A nanobody interface with a ribosomal protein acetyltransferase

The surface covered by this nanobody combined acidic side chains with aromatic and aliphatic patches, spread across helices, strands and loops. It belonged to the [ribosomal protein bS18]-alanine N-acetyltransferase of Actinomycetes. All structures and changes in binding were computed, and none was checked by experiment.

Target sequence: MNIRDAEPADLDAIWEIERAVFGAEAWSREMMREELHADHRRYVVLVDEADEVRGYAGLLVIGDESDIQTIAVDPGTRGGGCGRALMNTLLDTAAERGATQTFLEVRADKPVPRALYASLGFAEIGIRPRYYQPDDVDAIVMRLDMKERR

Starting nanobody, numbered sequentially rather than by an antibody scheme: QVQLVESGGGSVQAGGSLRLSCAASGRTISELSVAWFRQAPGKERENVAVIREDGGSTYYAESVKGRFTISRDNAKNTVYLQMNSLKPEDTAVYYCAAYGRFRRSPGSGDSSLYWGQGTQVTVSS

Co-folded model of the target and the binder:
Amino acid sequence: MNIRDAEPADLDAIWEIERAVFGAEAWSREMMREELHADHRRYVVLVDEADEVRGYAGLLVIGDESDIQTIAVDPGTRGGGCGRALMNTLLDTAAERGATQTFLEVRADKPVPRALYASLGFAEIGIRPRYYQPDDVDAIVMRLDMKERR
Amino acid sequence: QVQLVESGGGSVQAGGSLRLSCAASGRTISELSVAWFRQAPGKERENVAVIREDGGSTYYAESVKGRFTISRDNAKNTVYLQMNSLKPEDTAVYYCAAYGRFRRSPGSGDSSLYWGQGTQVTVSS
């Protein structure tokens, strides 16, 4: 497994993972396409030895803060620290671009991602009530002070 | 889903002041972070100031610290950029952009970063 910058040719593979992981909450193909070309972002893909896309993640950096826009690993590929590797790649980029804090939001009903983020040093700082619709699920807002990154 | 309209640009002598406005519709501005960017001819668009959704914490690029102030008026759904002590190098098209921590909001192809159309600021010596 290796991580490289996402390229326009990766769009369909990324979007298939997006749909499989996020279902009704998946971004449209067009939104994903725009994100791959947009300024102030970095999108990366996790690829196997055949250069097949097995995961992806995206970062937005504006000013001294960054946001994890999306992160997903193909369900058939999960395990082996793939999510952590993607996160560390984005956090390295955030630090390089001068971010002192990184934010993300995660569904309250997803304990595995929440545990991963906590292990990297993210702390829960708030809740956006009933943020995810139509499921009516709270979003947990998490923040990493980059100095406290683990 | 979010529309942003900038206003308040114009021409001013060096040392003067201008106040830019970024009026939002379609979303409540307090749910969003708002950034001002500028683009001078032949240069890349650069961030100059941000006001965050988290109660209004702010960021300023080093080139504008102490001269520019970003603020938000939630009642008017508007963000302002007060620009004091203007210099010729501040000449640019100024854009506001809005973004939030909403990754999975249902939508018809919404972007994670919404741009206004820009307003020209010209500072003459």

In the first step, Arg104Asp in CDR3 left predicted binding about level. Arginine had paired with target Glu18, hydrogen-bonded to Thr70 and lain against Phe22, Glu25, Trp27 and Tyr132, whereas aspartate only grazed the surface. Binder Arg103 took over the Glu18 salt bridge, perhaps compensating. The starting design remained the running best.

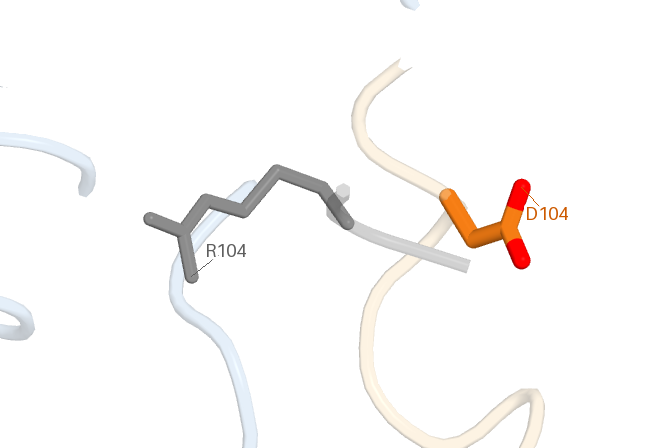
Arg104Asp is shown with the old side chain gray and the new orange; target residues, elsewhere blue, are too distant to appear. In every panel, a dashed line is a polar contact in that particular model; a bond that most other predictions lack is treated as absent in the text.

The Tyr59Val, Arg104Gln and Ser112His variant was predicted to engage far less strongly than the running best. Binder Ser112 had hydrogen-bonded to target Glu35, Arg41 and Gln69, and the bulkier histidine kept only the Glu35 bond. Glutamine lacked the arginine's salt bridge, valine lost target Gly63, and the pose shifted, leaving no single cause.

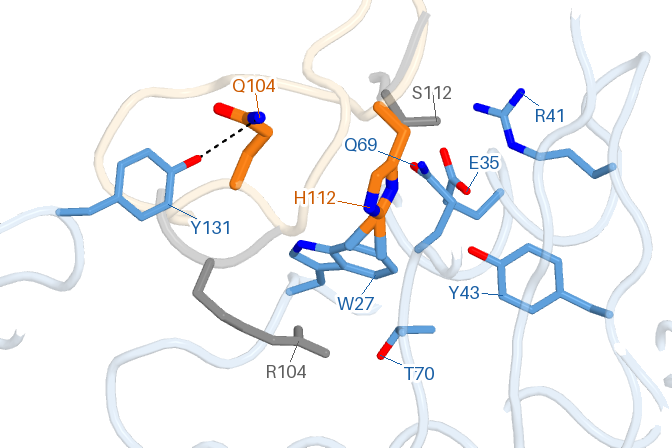
Ser112His and Arg104Gln are shown with target Trp27, Glu35, Arg41 and Gln69.

With Tyr59Val, Tyr99Val and Arg104Tyr, computed binding deteriorated sharply. The original tyrosines had covered target Gly63 and Asp64 from CDR2, and Leu60 and Ile62 from CDR3. The variant could not be placed reliably, so its contacts were unknown.

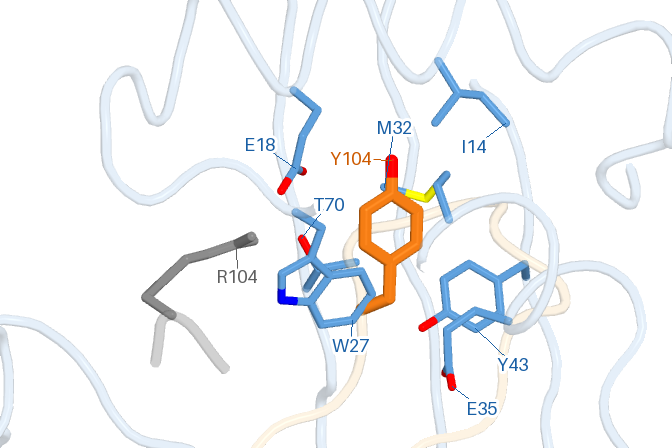
Arg104Tyr is overlaid on the earlier pose near target Glu18, Trp27 and Thr70.

Arg52Lys, Tyr99Leu and Arg101Val made a much worse predicted binder. Valine gave up salt bridges to target Glu65 and Asp67, lysine retained only Asp64, and leucine reached Ile62 but not Leu60. Charge pairing and hydrophobic coverage thus shrank together.

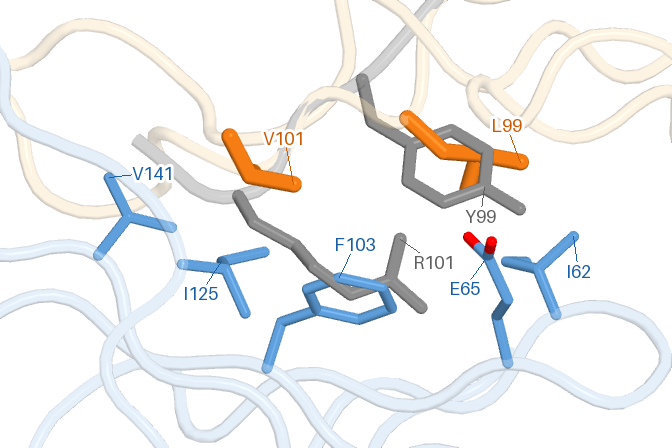
Arg101Val and Tyr99Leu are shown with target Ile62, Glu65 and Phe103.

Modelled engagement faded greatly with Arg52Thr, Glu53Thr and Tyr59Pro, all in CDR2. The short threonines lost salt bridges to target Asp64 and Glu65 from position 52, and to target Arg128 from position 53. Proline touched target Asp64 but no longer Gly63.

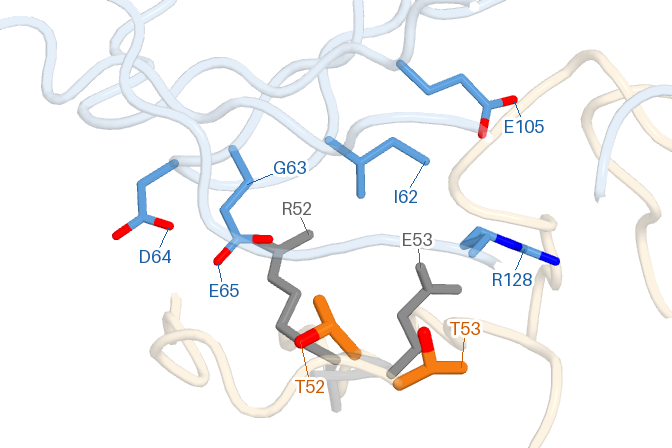
Arg52Thr and Glu53Thr are shown with target Asp64, Glu65 and Arg128.

The Arg52Tyr variant was predicted to engage more strongly and became the running best. Tyrosine kept the hydrogen bond to the target's Ile62 backbone and the packing against Glu65, but exchanged the salt bridges for hydrogen bonds to the Asp64 backbone and side chain. A rigid ring bearing a hydroxyl apparently suited this turn better than a flexible cation.

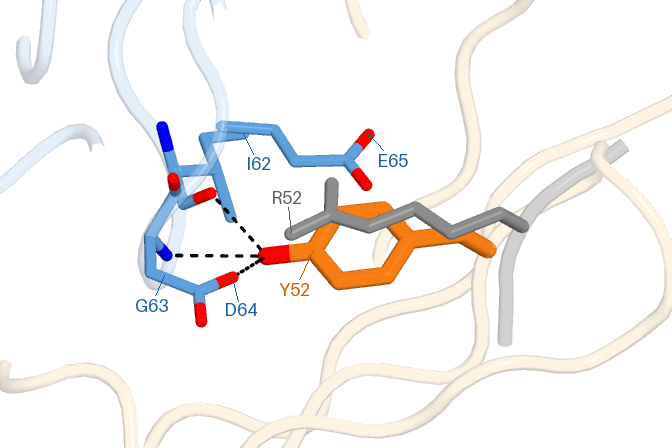
Arg52Tyr is shown with target Ile62, Gly63, Asp64 and Glu65.

With Tyr59Gly, predicted binding fell steeply. The ring had rested on target Gly63 and Asp64, and glycine made no lasting contact. This isolated substitution suggested that covering the turn mattered, plausibly because a flat ring fits well over exposed backbone.

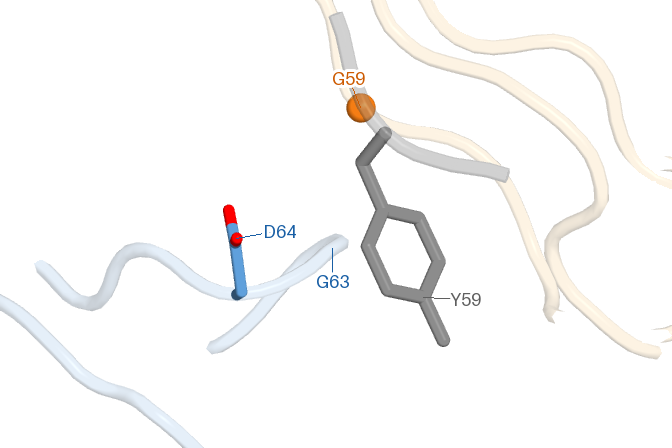
Tyr59Gly is shown with target Gly63 and Asp64.

Gly100Arg, Arg103Leu and Ser105Gly made a better predicted binder, and all were carried forward. In the running best, Arg103 had only brushed the target; leucine settled against target Trp27 and Gln69, with a hydrogen bond from its backbone to Glu105. Binder Arg100 made little contact, and Gly105 lost serine's hydrogen bond to target Tyr131. Leucine's packing was a plausible explanation, although the step did not isolate it.

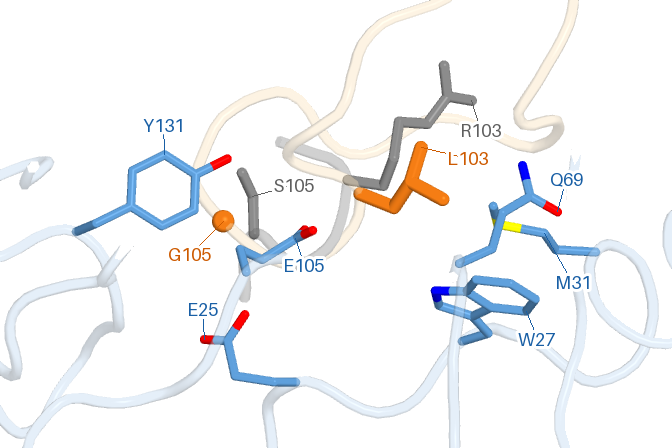
Arg103Leu and Ser105Gly are shown with target Trp27, Gln69, Glu105 and Tyr131.

Expected engagement dropped greatly with Arg104Pro. Arginine's contacts around target Glu18, Phe22, Trp27 and Thr70 gave way to packing against Met31, and binder Arg101 lost its bridge to target Asp67. Since aspartate had been tolerated earlier, proline may have distorted the loop; the binder also no longer had Arg103 to compensate.

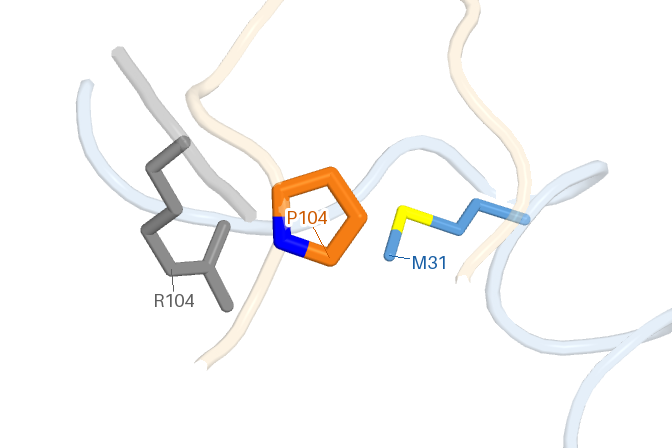
Arg104Pro is shown with target Met31.

The Ser57Gln, Phe102Thr and Leu113Phe variant was modelled as engaging less strongly than the running best. Threonine hydrogen-bonded to target Glu105 but lost the ring's contacts with Arg128, Tyr131 and Val141. Binder Phe113 added target Leu60, while position 57 stayed peripheral. Polar links to target Asp67 and Gln69 also disappeared, perhaps outweighing the gains.

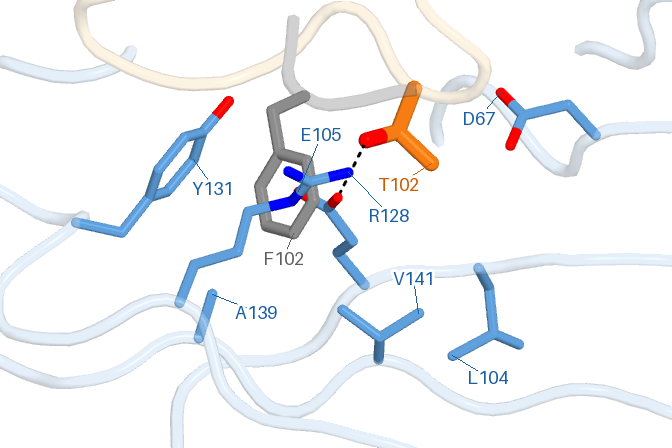
Phe102Thr is shown with target Glu105, Arg128, Tyr131 and Val141.

With Arg101Leu alone, computed binding deteriorated. Leucine still lay against target Phe103 and touched Asp67, but could not reproduce the salt bridges to Glu65 and Asp67. This acidic pair seemed to favor a positive charge over packing alone.

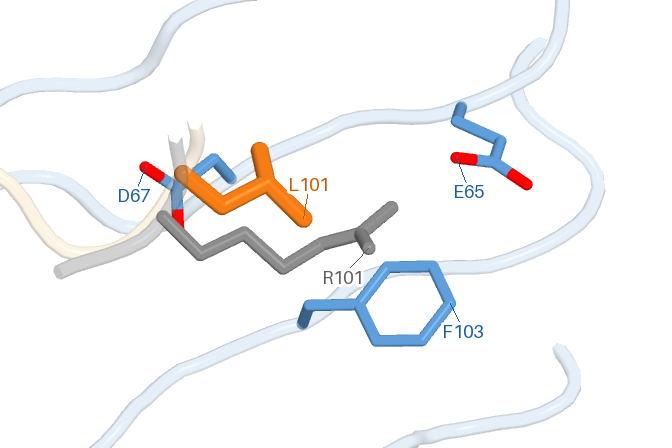
Arg101Leu is shown with target Glu65, Asp67 and Phe103.

Ser33Ile in CDR1 and Pro106Glu in CDR3 gave a better predicted binder, and both were retained. Neither new side chain held a steady contact, and proline's packing against target Tyr131 was lost. Binder Phe102 gained target Leu104 and binder Arg104 gained target Tyr132, but other packing disappeared, so the contacts did not clearly explain the improvement.

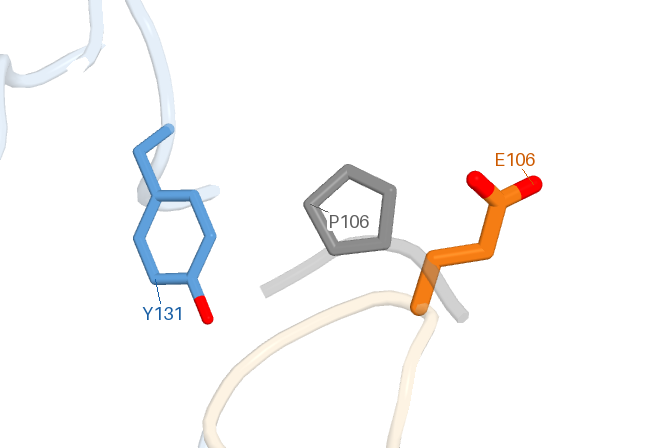
Pro106Glu is shown with target Tyr131.

Predicted engagement weakened greatly with Arg101Asn and Phe102Val. Asparagine lost the bridges to target Glu65 and Asp67, while position 102 moved from target Leu104, Glu105 and Val141 to Trp27 and Met31. The pose shifted, suggesting that the original pair had helped to locate CDR3.

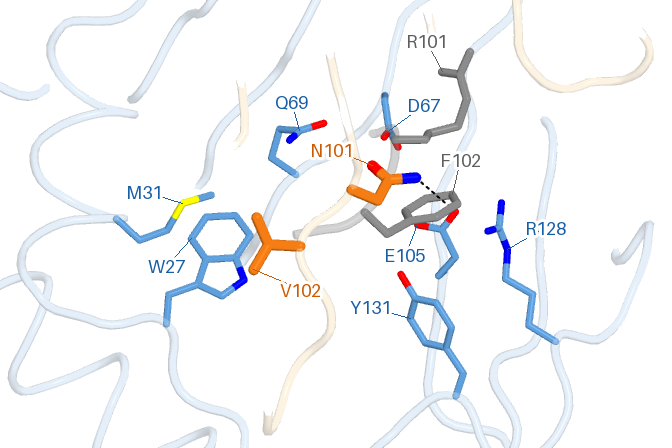
Arg101Asn and Phe102Val are shown with target Trp27, Met31, Asp67 and Glu105.

The Tyr59Arg variant was predicted to engage far less strongly than the running best. Arginine touched target Asp64 without forming a salt bridge and left Gly63 uncovered, and binder Tyr52 lost a hydrogen bond to the target's Glu65 backbone. Complementary charge apparently could not replace the ring.

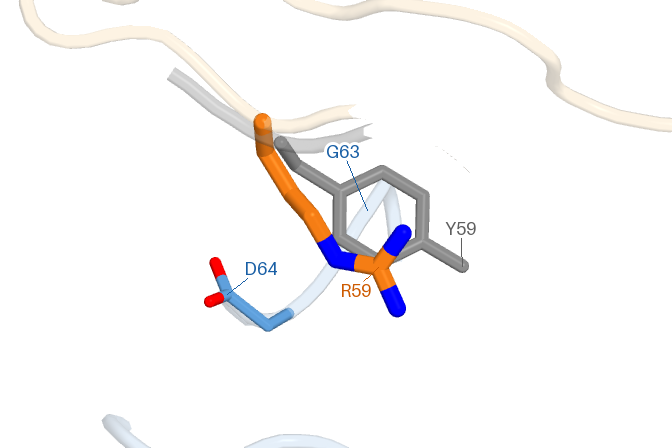
Tyr59Arg is shown with target Gly63 and Asp64.

With Ser57Asn, Tyr99Val and Arg104Tyr, modelled binding deteriorated severely. Binder Tyr104 filled much of the arginine's site and hydrogen-bonded to target Glu18 and Thr70, though without a salt bridge. Asparagine lost serine's hydrogen bond to target Glu65, and valine lost target Ile62. Any of these changes could have contributed.

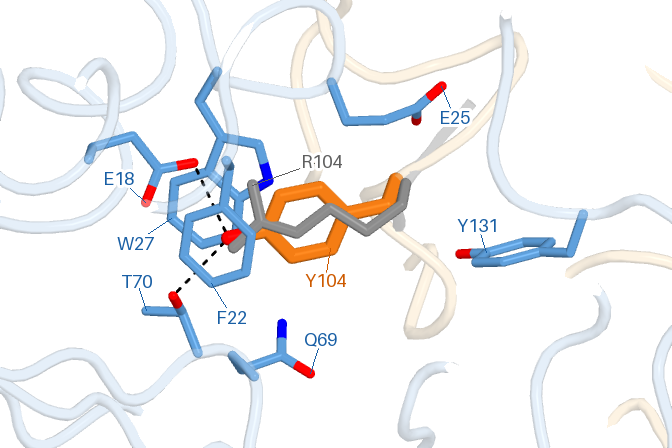
Arg104Tyr is shown with target Glu18, Phe22, Trp27 and Thr70.

Arg100Ser with Leu103Arg made a worse predicted binder. Position 100 had little contact to lose, but leucine's packing against target Trp27 and Gln69 became a scatter of glancing contacts, and binder Ser112 lost its bond to target Gln69. This again pointed toward leucine, without separating the substitutions.

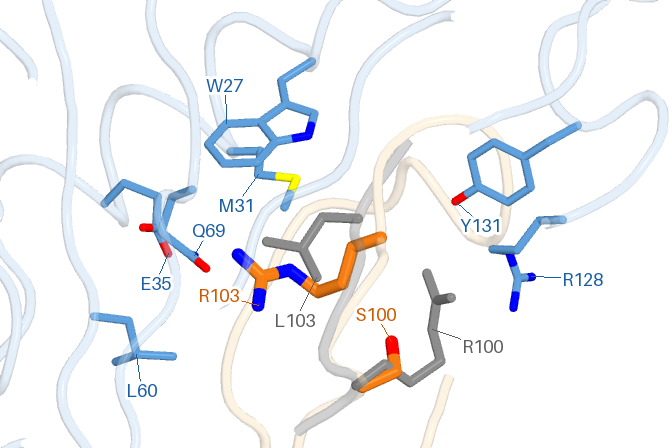
Leu103Arg and Arg100Ser are shown with target Trp27, Gln69 and Tyr131.

Computed engagement faded sharply with Tyr99Phe, Leu103Tyr and Asp110Met. Phenylalanine kept target Ile62 but lost Leu60, and tyrosine left target Trp27 and Gln69 for Glu105, Arg128 and Tyr131. Position 110 remained marginal, while binder Ser112 lost its hydrogen bonds to target Glu35.

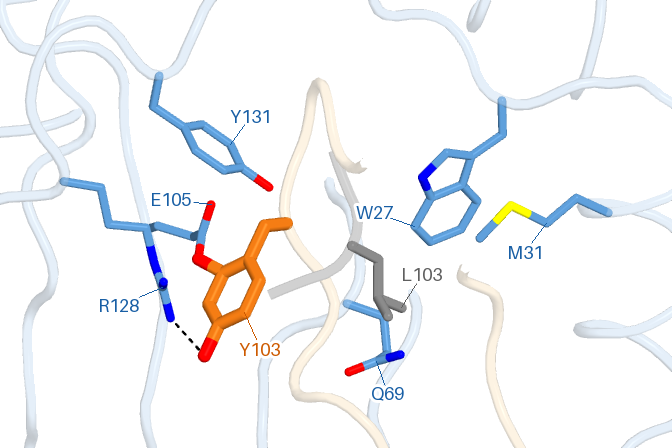
Leu103Tyr is shown with target Trp27, Gln69, Glu105, Arg128 and Tyr131.

The best design overall carried Ser33Ile, Arg52Tyr, Gly100Arg, Arg103Leu, Ser105Gly and Pro106Glu. It had a confidently modelled interface and was predicted to bind far better than the starting nanobody.

Final sequence: QVQLVESGGGSVQAGGSLRLSCAASGRTISELIVAWFRQAPGKERENVAVIYEDGGSTYYAESVKGRFTISRDNAKNTVYLQMNSLKPEDTAVYYCAAYRRFLRGEGSGDSSLYWGQGTQVTVSS

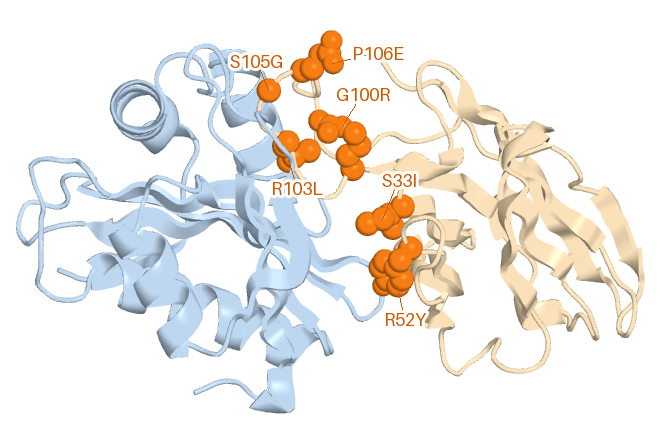
The whole final complex is shown with the target pale blue, the binder pale orange and the substituted side chains as orange spheres.

Taken together, the predictions favored tyrosines at binder positions 52 and 59, one hydrogen-bonding to the target's Ile62 to Glu65 turn and the other covering it, and arginine at 101 opposite target Glu65 and Asp67. Single substitutions supported each of these choices. Evidence from combined substitutions also favored binder Tyr99 over target Leu60 and Ile62, binder Phe102 against target Val141, binder Leu103 against target Trp27, and a small hydroxyl side chain at 112 among target Glu35, Arg41 and Gln69. Binder Arg104 made extensive contacts around target Glu18, although aspartate was tolerated in the starting loop. The predictions disfavored removing the ring at 59, neutralizing 101 or placing proline at 104. Despite its acidity, this surface rewarded positive charge only selectively, and at the turn the models preferred aromatic side chains.